Student: The target is an HSF-type DNA-binding domain-containing protein from Paramecium: MENGHSIPVFLTKLYTIVQGNQEQEILRFDESGRILVLADQERLQQYLLPEYFGHKNLPSFLRQLNMYGFKKRHNNGLLEFKHKYFRRDGKIIFESNQEKK

The starting design is an 87-residue minibinder: GSEEEEEEDEDWEGPSPAELRFYRRLSPYFAPFLRAVARITSAAGLRAMIRFLRALLRYMGDAFSDEQFDFIVLMMNALQDRLAELQ

Folding the sequences together gives this model.
Amino acid sequence: MENGHSIPVFLTKLYTIVQGNQEQEILRFDESGRILVLADQERLQQYLLPEYFGHKNLPSFLRQLNMYGFKKRHNNGLLEFKHKYFRRDGKIIFESNQEKK
Amino acid sequence: GSEEEEEEDEDWEGPSPAELRFYRRLSPYFAPFLRAVARITSAAGLRAMIRFLRALLRYMGDAFSDEQFDFIVLMMNALQDRLAELQ
Repeated sequence: MENGHSIPVFLTKLYTIVQGNQEQEILRFDESGRILVLADQERLQQYLLPEYFGHKNLPSFLRQLNMYGFKKRHNNGLLEFKHKYFRRDGKIIFESNQEKK
Repeated sequence: GSEEEEEEDEDWEGPSPAELRFYRRLSPYFAPFLRAVARITSAAGLRAMIRFLRALLRYMGDAFSDEQFDFIVLMMNALQDRLAELQ
């Protein structure tokens, strides 16, 4: 019987985006694999938000990141985000975050 | 370690006090919704509800305040999480 928590769909969609080769021009991990870089806000809002999240409201998306525990900064003119458990090797981190009760 | 130094770095921002107050205001309304969603067992019903909310945000989103918009997004997220549980 399956009794554990599942990974929030918001996070699995975000992971799918950053794993996609073509989407890395828009949203990607930095070299460390720990920092999420929003490289192109306009294309995120125009193409990725409607496709993966069903809306085009960038401010709402940024607030959702806050609600899921991401911290934010500006670096080199770009918004960057980090979360203790959201990393490039996310399959391992996602499995670790799925704790069964 | 360096991870703790990065987390304590003034360059990294979490939610503002205003955002935290907004989240606390939503909590009493969102909890009954989550309880109702937990009782839904129809994947087709969940997909229809998600499709409706997505259309509402896309077609009429400009008519909502930021708080109303975000609440609808949170409802859609909860339905998507429930749908994933049923898979």

Where do they meet?

Tutor: Every structure and binding effect here is computed, not measured. The binder's fourth helix runs from Phe69, against target His55, Asn57 and Ser60, to Gln80 and Asp81, beside target Val9. Its second helix meets target Asn66 and Met67, while a loop lays Trp12 across the target's strands.

Student: What happens when the binder takes tyrosine 23 to phenylalanine, phenylalanine 69 to methionine, valine 73 to glutamate and aspartate 81 to glycine?

Tutor: Predicted binding is far weaker. All four positions originally touch the target, but no reliable pose emerges to show which loss matters.

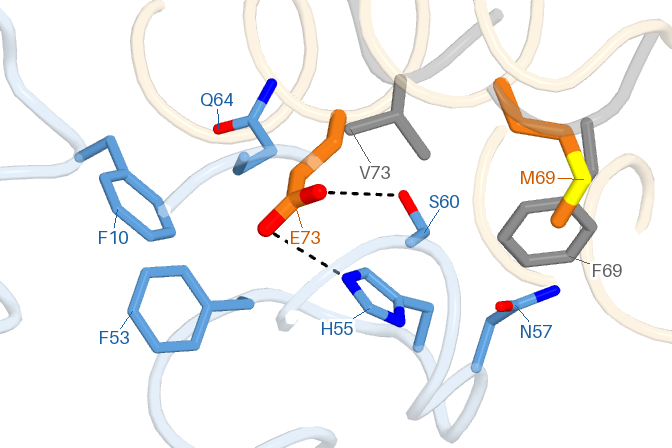
Valine 73 to glutamate and phenylalanine 69 to methionine near target His55 and Gln64, with old side chains gray, new ones orange and target residues blue. Each close-up shows one of several predicted models, with close polar atoms joined by dashes; a bond that most other predictions lack is treated as absent in the text.

Student: And glutamate 6 to tyrosine, glutamate 7 to isoleucine, tyrosine 23 to tryptophan and asparagine 77 to leucine?

Tutor: It ranks about the same, so the parent sequence stays. Trp23 trades a hydrogen bond to target Arg63's backbone for one to Asn66. Leu77 loses hydrogen bonds to target Gln64 and Tyr68 but meets Phe10, perhaps compensating with nonpolar contact.

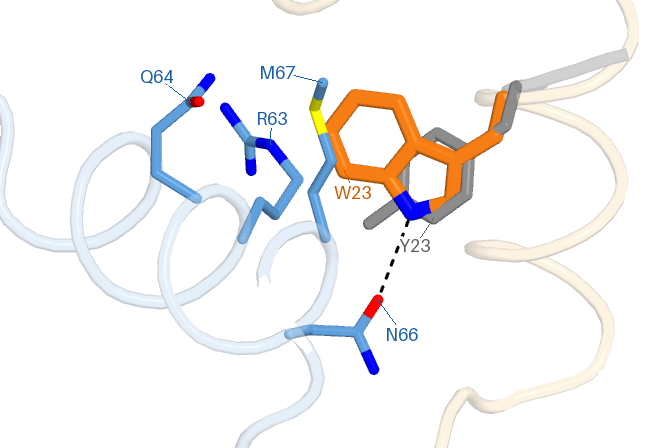
Tyrosine 23 to tryptophan beside target Arg63, Asn66 and Met67.

Student: What about glutamate 6 to proline, glutamate 19 to valine, valine 73 to glutamine and glutamine 80 to leucine?

Tutor: That ranks lower. Gln73 gains hydrogen bonds to target His55 and Ser60, but nonpolar Val19 and Leu80 cannot keep those to target Asn66 and Lys13, which may cost more.

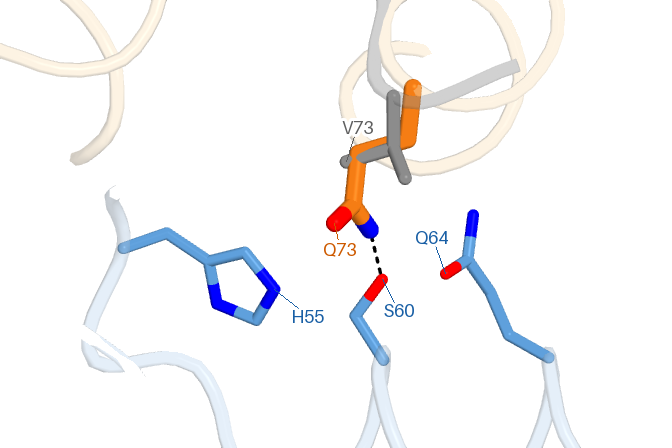
Valine 73 to glutamine near target His55, Ser60 and Gln64.

Student: Glutamate 13 to lysine, arginine 54 to glutamine, aspartate 66 to serine and alanine 84 to isoleucine?

Tutor: Predicted binding is weaker, despite removing the third helix's positive charge near target Lys13. The loop keeps its backbone bond to target Lys72, but Ser66 only grazes target Arg63, and Asn77 loses its bond to target Tyr68.

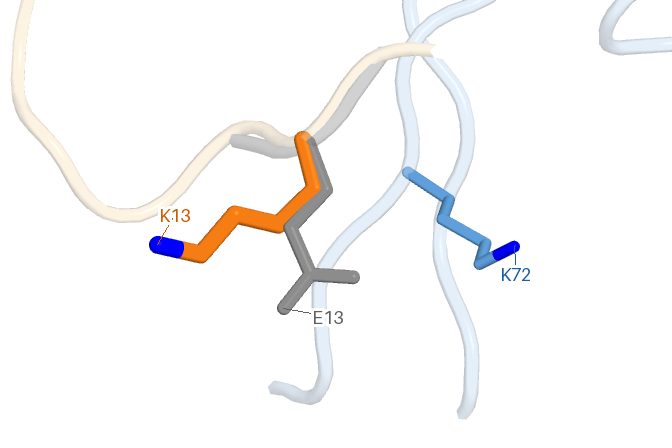
Glutamate 13 to lysine beside target Lys72.

Student: How about aspartate 11 to serine, proline 15 to tyrosine, arginine 58 to phenylalanine and phenylalanine 69 to tryptophan?

Tutor: This round ranks far lower, although Tyr15 adds hydrogen bonds to target Asn66 and Met67. Ser11 loosens from target Arg73, Asn77 loses target Tyr68, and Trp69 loses target Ser60, possibly because the larger ring fits poorly.

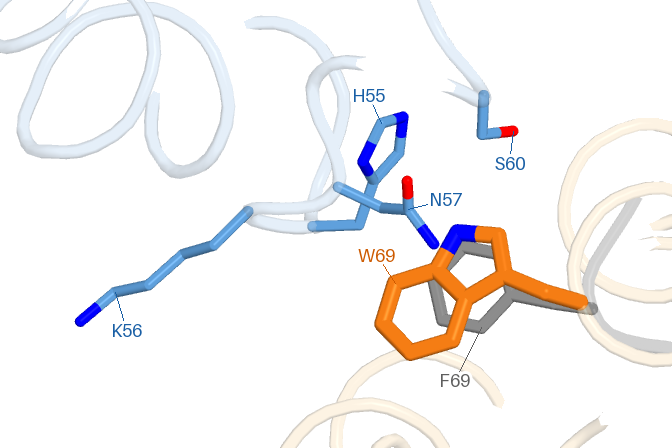
Phenylalanine 69 to tryptophan near target His55, Asn57 and Ser60.

Student: And glutamate 13 to tyrosine, tyrosine 23 to phenylalanine, phenylalanine 69 to leucine and aspartate 81 to leucine?

Tutor: Much weaker binding is predicted, with no dependable pose. As in the first round, Tyr23's hydroxyl, Phe69's ring and Asp81's carboxylate disappear together, so their effects cannot be separated.

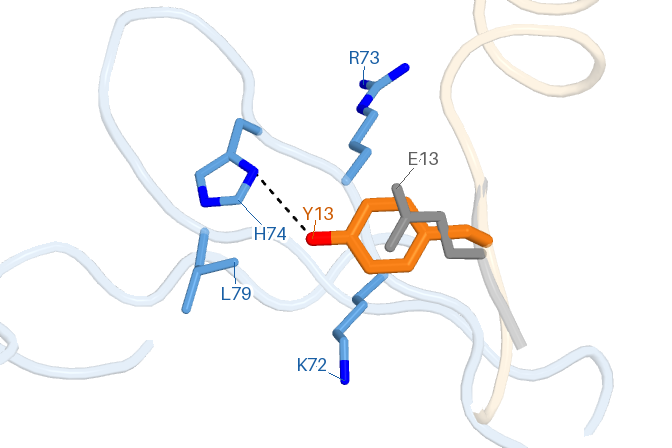
Glutamate 13 to tyrosine near target Lys72 and Arg73.

Student: What about tryptophan 12 to phenylalanine, glutamate 13 to glutamine, phenylalanine 22 to isoleucine and alanine 36 to glutamate?

Tutor: It ranks higher and becomes the parent sequence. Phe12's smaller ring covers the same target patch, including Ile35, Lys71 and Phe81, and Gln13 keeps the backbone bond. Asp11 gains a salt bridge to target Arg73, and Glu19 settles against target Arg63. No single swap can take the credit.

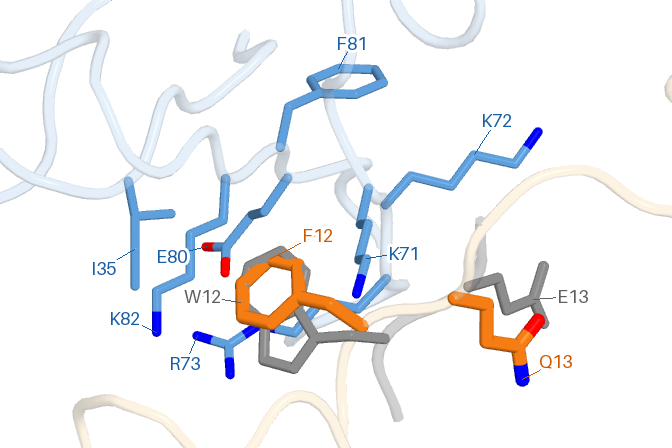
Tryptophan 12 to phenylalanine and glutamate 13 to glutamine by target Ile35, Lys72 and Phe81.

Student: Aspartate 9 to phenylalanine, aspartate 66 to glutamate, glutamine 80 to leucine and alanine 84 to arginine?

Tutor: Predicted binding is far weaker, and the pose is uncertain. Nonpolar replacements cannot supply Asp9's salt bridge to target Lys71 or Gln80's hydrogen bond to target Lys13, which may contribute.

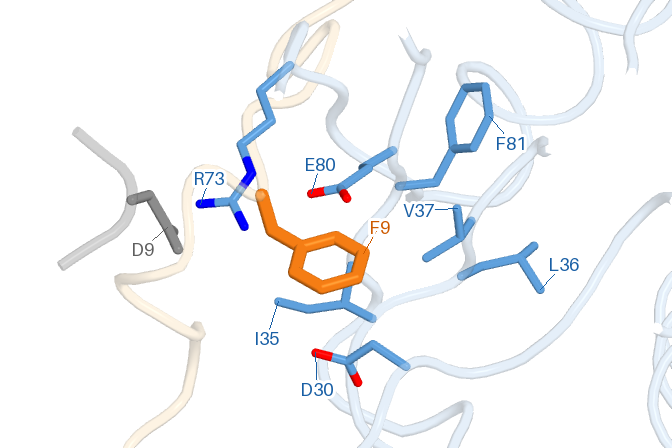
Aspartate 9 to phenylalanine, overlaid on the parent's pose, near target Ile35 and Arg73.

Student: How about aspartate 9 to asparagine, aspartate 11 to glutamate, glutamate 19 to aspartate and tyrosine 23 to glutamine?

Tutor: The ranking is essentially unchanged, and nothing carries forward. Loop salt bridges to target Lys71 and Arg73 vanish, suggesting they are dispensable here. On the second helix, Gln23 still rests against target Met67.

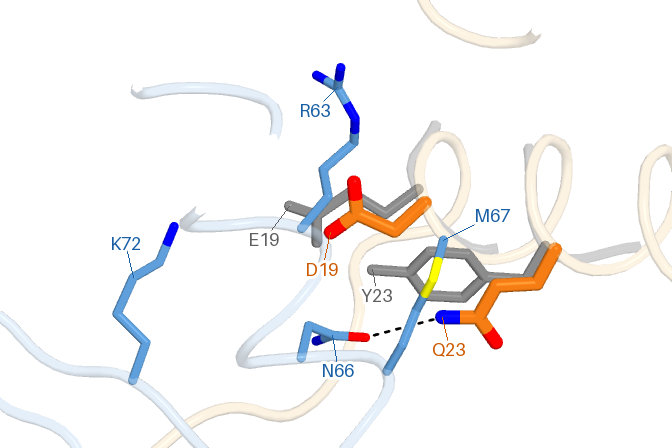
Tyrosine 23 to glutamine and glutamate 19 to aspartate near target Arg63 and Met67.

Student: And glutamate 6 to tyrosine, phenylalanine 12 to lysine, tyrosine 23 to glutamine and asparagine 77 to leucine?

Tutor: That ranks far lower. The binder shifts, Lys12 leaves the strands, and the loop loses its bonds to target Lys72 and Arg73. Plausibly, a ring can lie along the hydrocarbon stems of these basic side chains, whereas lysine is repelled.

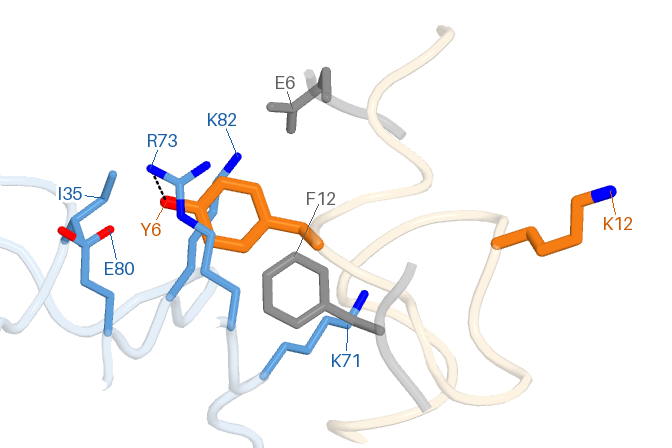
Phenylalanine 12 to lysine and glutamate 6 to tyrosine near target Ile35 and Arg73, with the old binder overlaid on the new pose.

Student: Glutamate 6 to aspartate, glutamine 13 to lysine, phenylalanine 69 to glycine and alanine 84 to isoleucine?

Tutor: Binding is predicted to be much weaker, with no trustworthy pose. Glycine removes the ring lying against target His55 and may also destabilize the fourth helix.

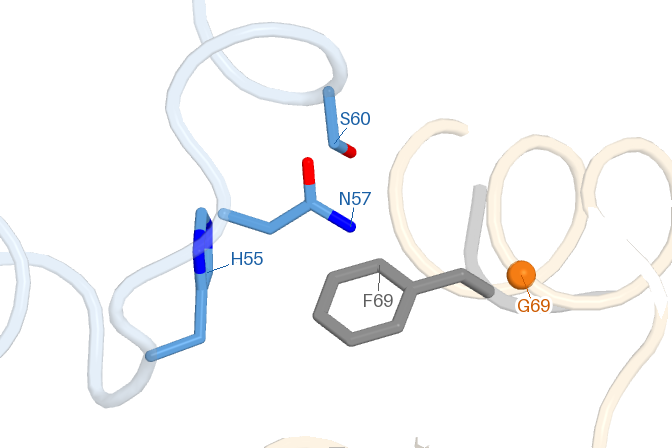
Phenylalanine 69 to glycine, overlaid on the parent's pose, near target His55, Asn57 and Ser60.

Student: What about tyrosine 23 to glutamine, phenylalanine 30 to leucine, valine 73 to alanine and glutamine 80 to glutamate?

Tutor: Predicted binding is stronger, making this the parent sequence. Binder Glu80 stays against target Val9 and turns the hydrogen bond with target Lys13 into a salt bridge, a plausible but unisolated cause. Gln23 retains target Met67, Ala73 only brushes target Gln64, and Leu30 makes no lasting contact.

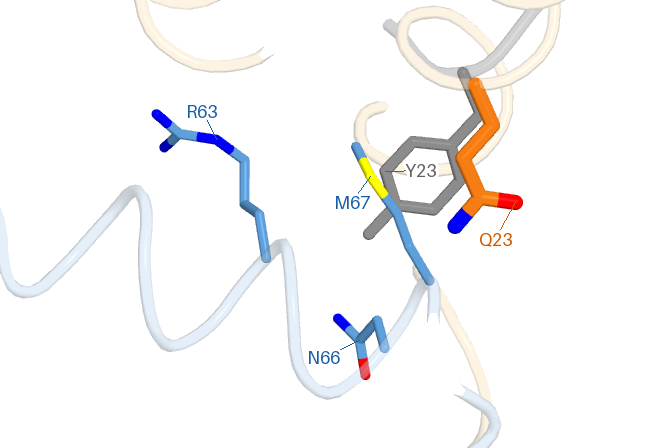
Tyrosine 23 to glutamine beside target Arg63, Asn66 and Met67.

Student: And glutamate 5 to threonine, aspartate 9 to glycine, leucine 74 to arginine and glutamate 80 to isoleucine?

Tutor: This round ranks far lower. Salt bridges to target Lys82 and Lys13 disappear, as does Asp70's hydrogen bond to target Ser60. Arg74 still meets target Met67, but its charge may suit that nonpolar neighbor poorly.

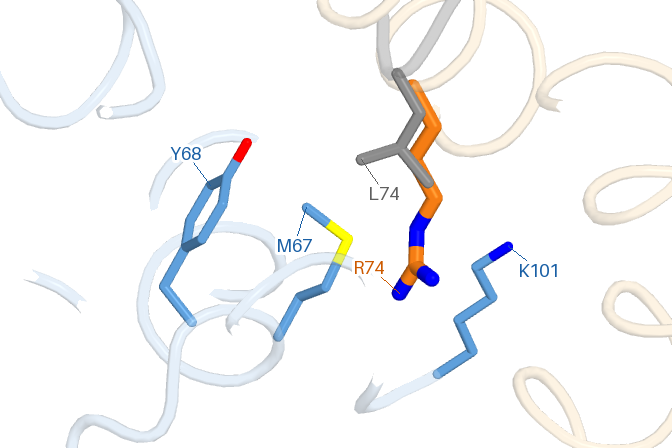
Leucine 74 to arginine near target Met67, Tyr68 and Lys101.

Student: Glutamate 5 to methionine, leucine 57 to valine, aspartate 66 to glutamate and aspartate 81 to glutamate?

Tutor: Weaker binding is predicted, and the contacts don't explain it. Val57 still touches target His55, and the longer acids keep their bonds to target Arg63 and Val9.

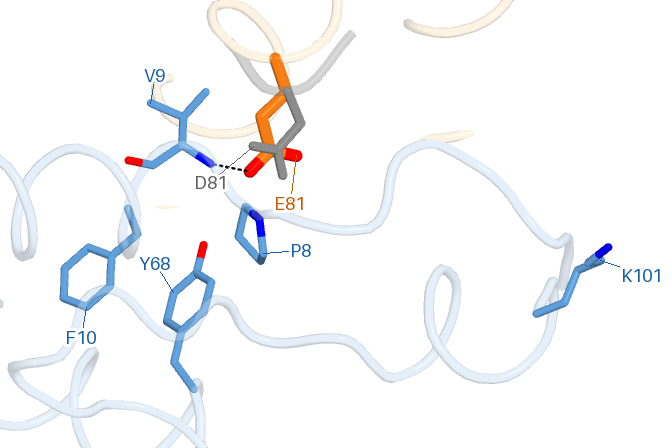
Aspartate 81 to glutamate near target Pro8 and Val9.

Student: How about aspartate 11 to lysine, glycine 14 to isoleucine, arginine 54 to isoleucine and aspartate 81 to phenylalanine?

Tutor: It ranks much lower, without a reliable pose. Lys11 reverses a charge that pairs with target Arg73, and the phenylalanine side chain cannot hydrogen-bond to target Val9's backbone. Either could hurt.

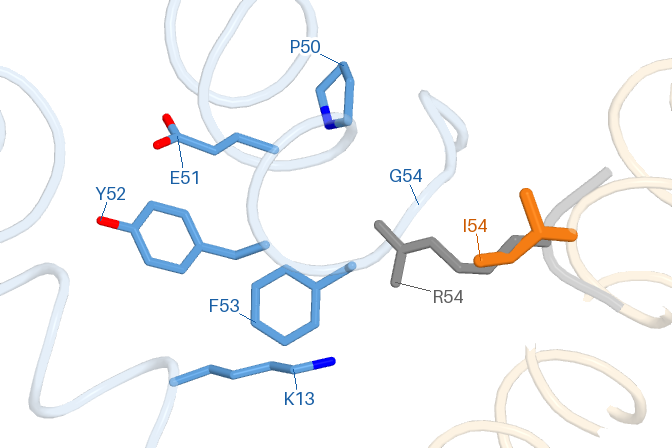
Arginine 54 to isoleucine, overlaid on the parent's pose, near target Lys13 and Gly54.

Student: And aspartate 11 to methionine, glutamine 13 to methionine, glutamine 23 to valine and glutamate 80 to histidine?

Tutor: Predicted binding is far weaker, and the binder's placement is unclear. Losing the acidic partners of both target Arg73 and Lys13 is one possible reason.

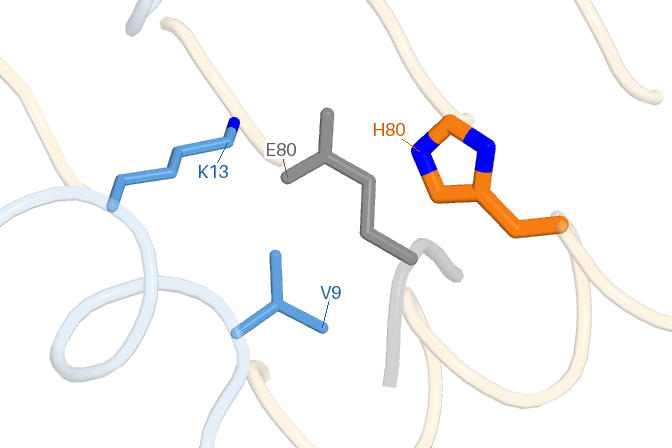
Glutamate 80 to histidine, overlaid on the parent's pose, near target Val9 and Lys13.

Student: What about aspartate 11 to glutamate, glutamate 19 to aspartate, proline 32 to glycine and aspartate 66 to alanine?

Tutor: It ranks about level, so the parent sequence stays. Glu11 keeps the salt bridge to target Arg73. The shorter Asp19 and Ala66 lose those to target Lys72 and Arg63, apparently at little cost.

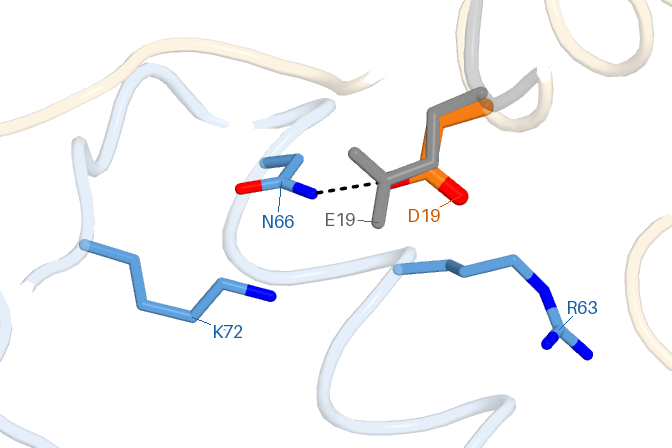
Glutamate 19 to aspartate near target Arg63, Asn66 and Lys72.

Student: Which design is best overall?

Tutor: The one carrying the swaps from rounds seven and twelve, which ranks higher than the start and has a confidently predicted interface: GSEEEEEEDEDFQGPSPAELRIQRRLSPYLAPFLREVARITSAAGLRAMIRFLRALLRYMGDAFSDEQFDFIALMMNALEDRLAELQ

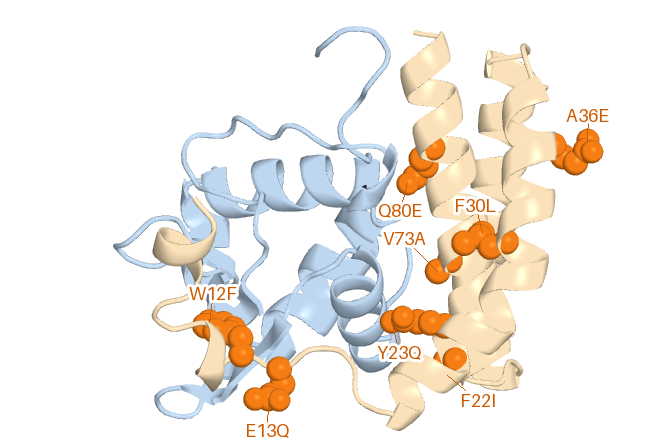
The final complex, with the target pale blue, the binder pale orange and side chains changed from the start as orange spheres.

Student: What does this target want from a binder?

Tutor: The predictions favor an aromatic ring at binder position 12 on the target's strands, a backbone bond from position 13 to target Lys72, and Phe69 against target His55. Along the fourth helix, they favor nonpolar Leu74 on target Met67, Glu80 by target Lys13 and Asp81 at target Val9's backbone. Asp70 pairs with target Arg63 but is never varied, while positions 19, 23 and 66 tolerate some change.

They disfavor lysine in the binder's loop, replacing Phe69, and nonpolar side chains at 80 or 81. Because the swaps come in groups, each of these preferences remains an inference.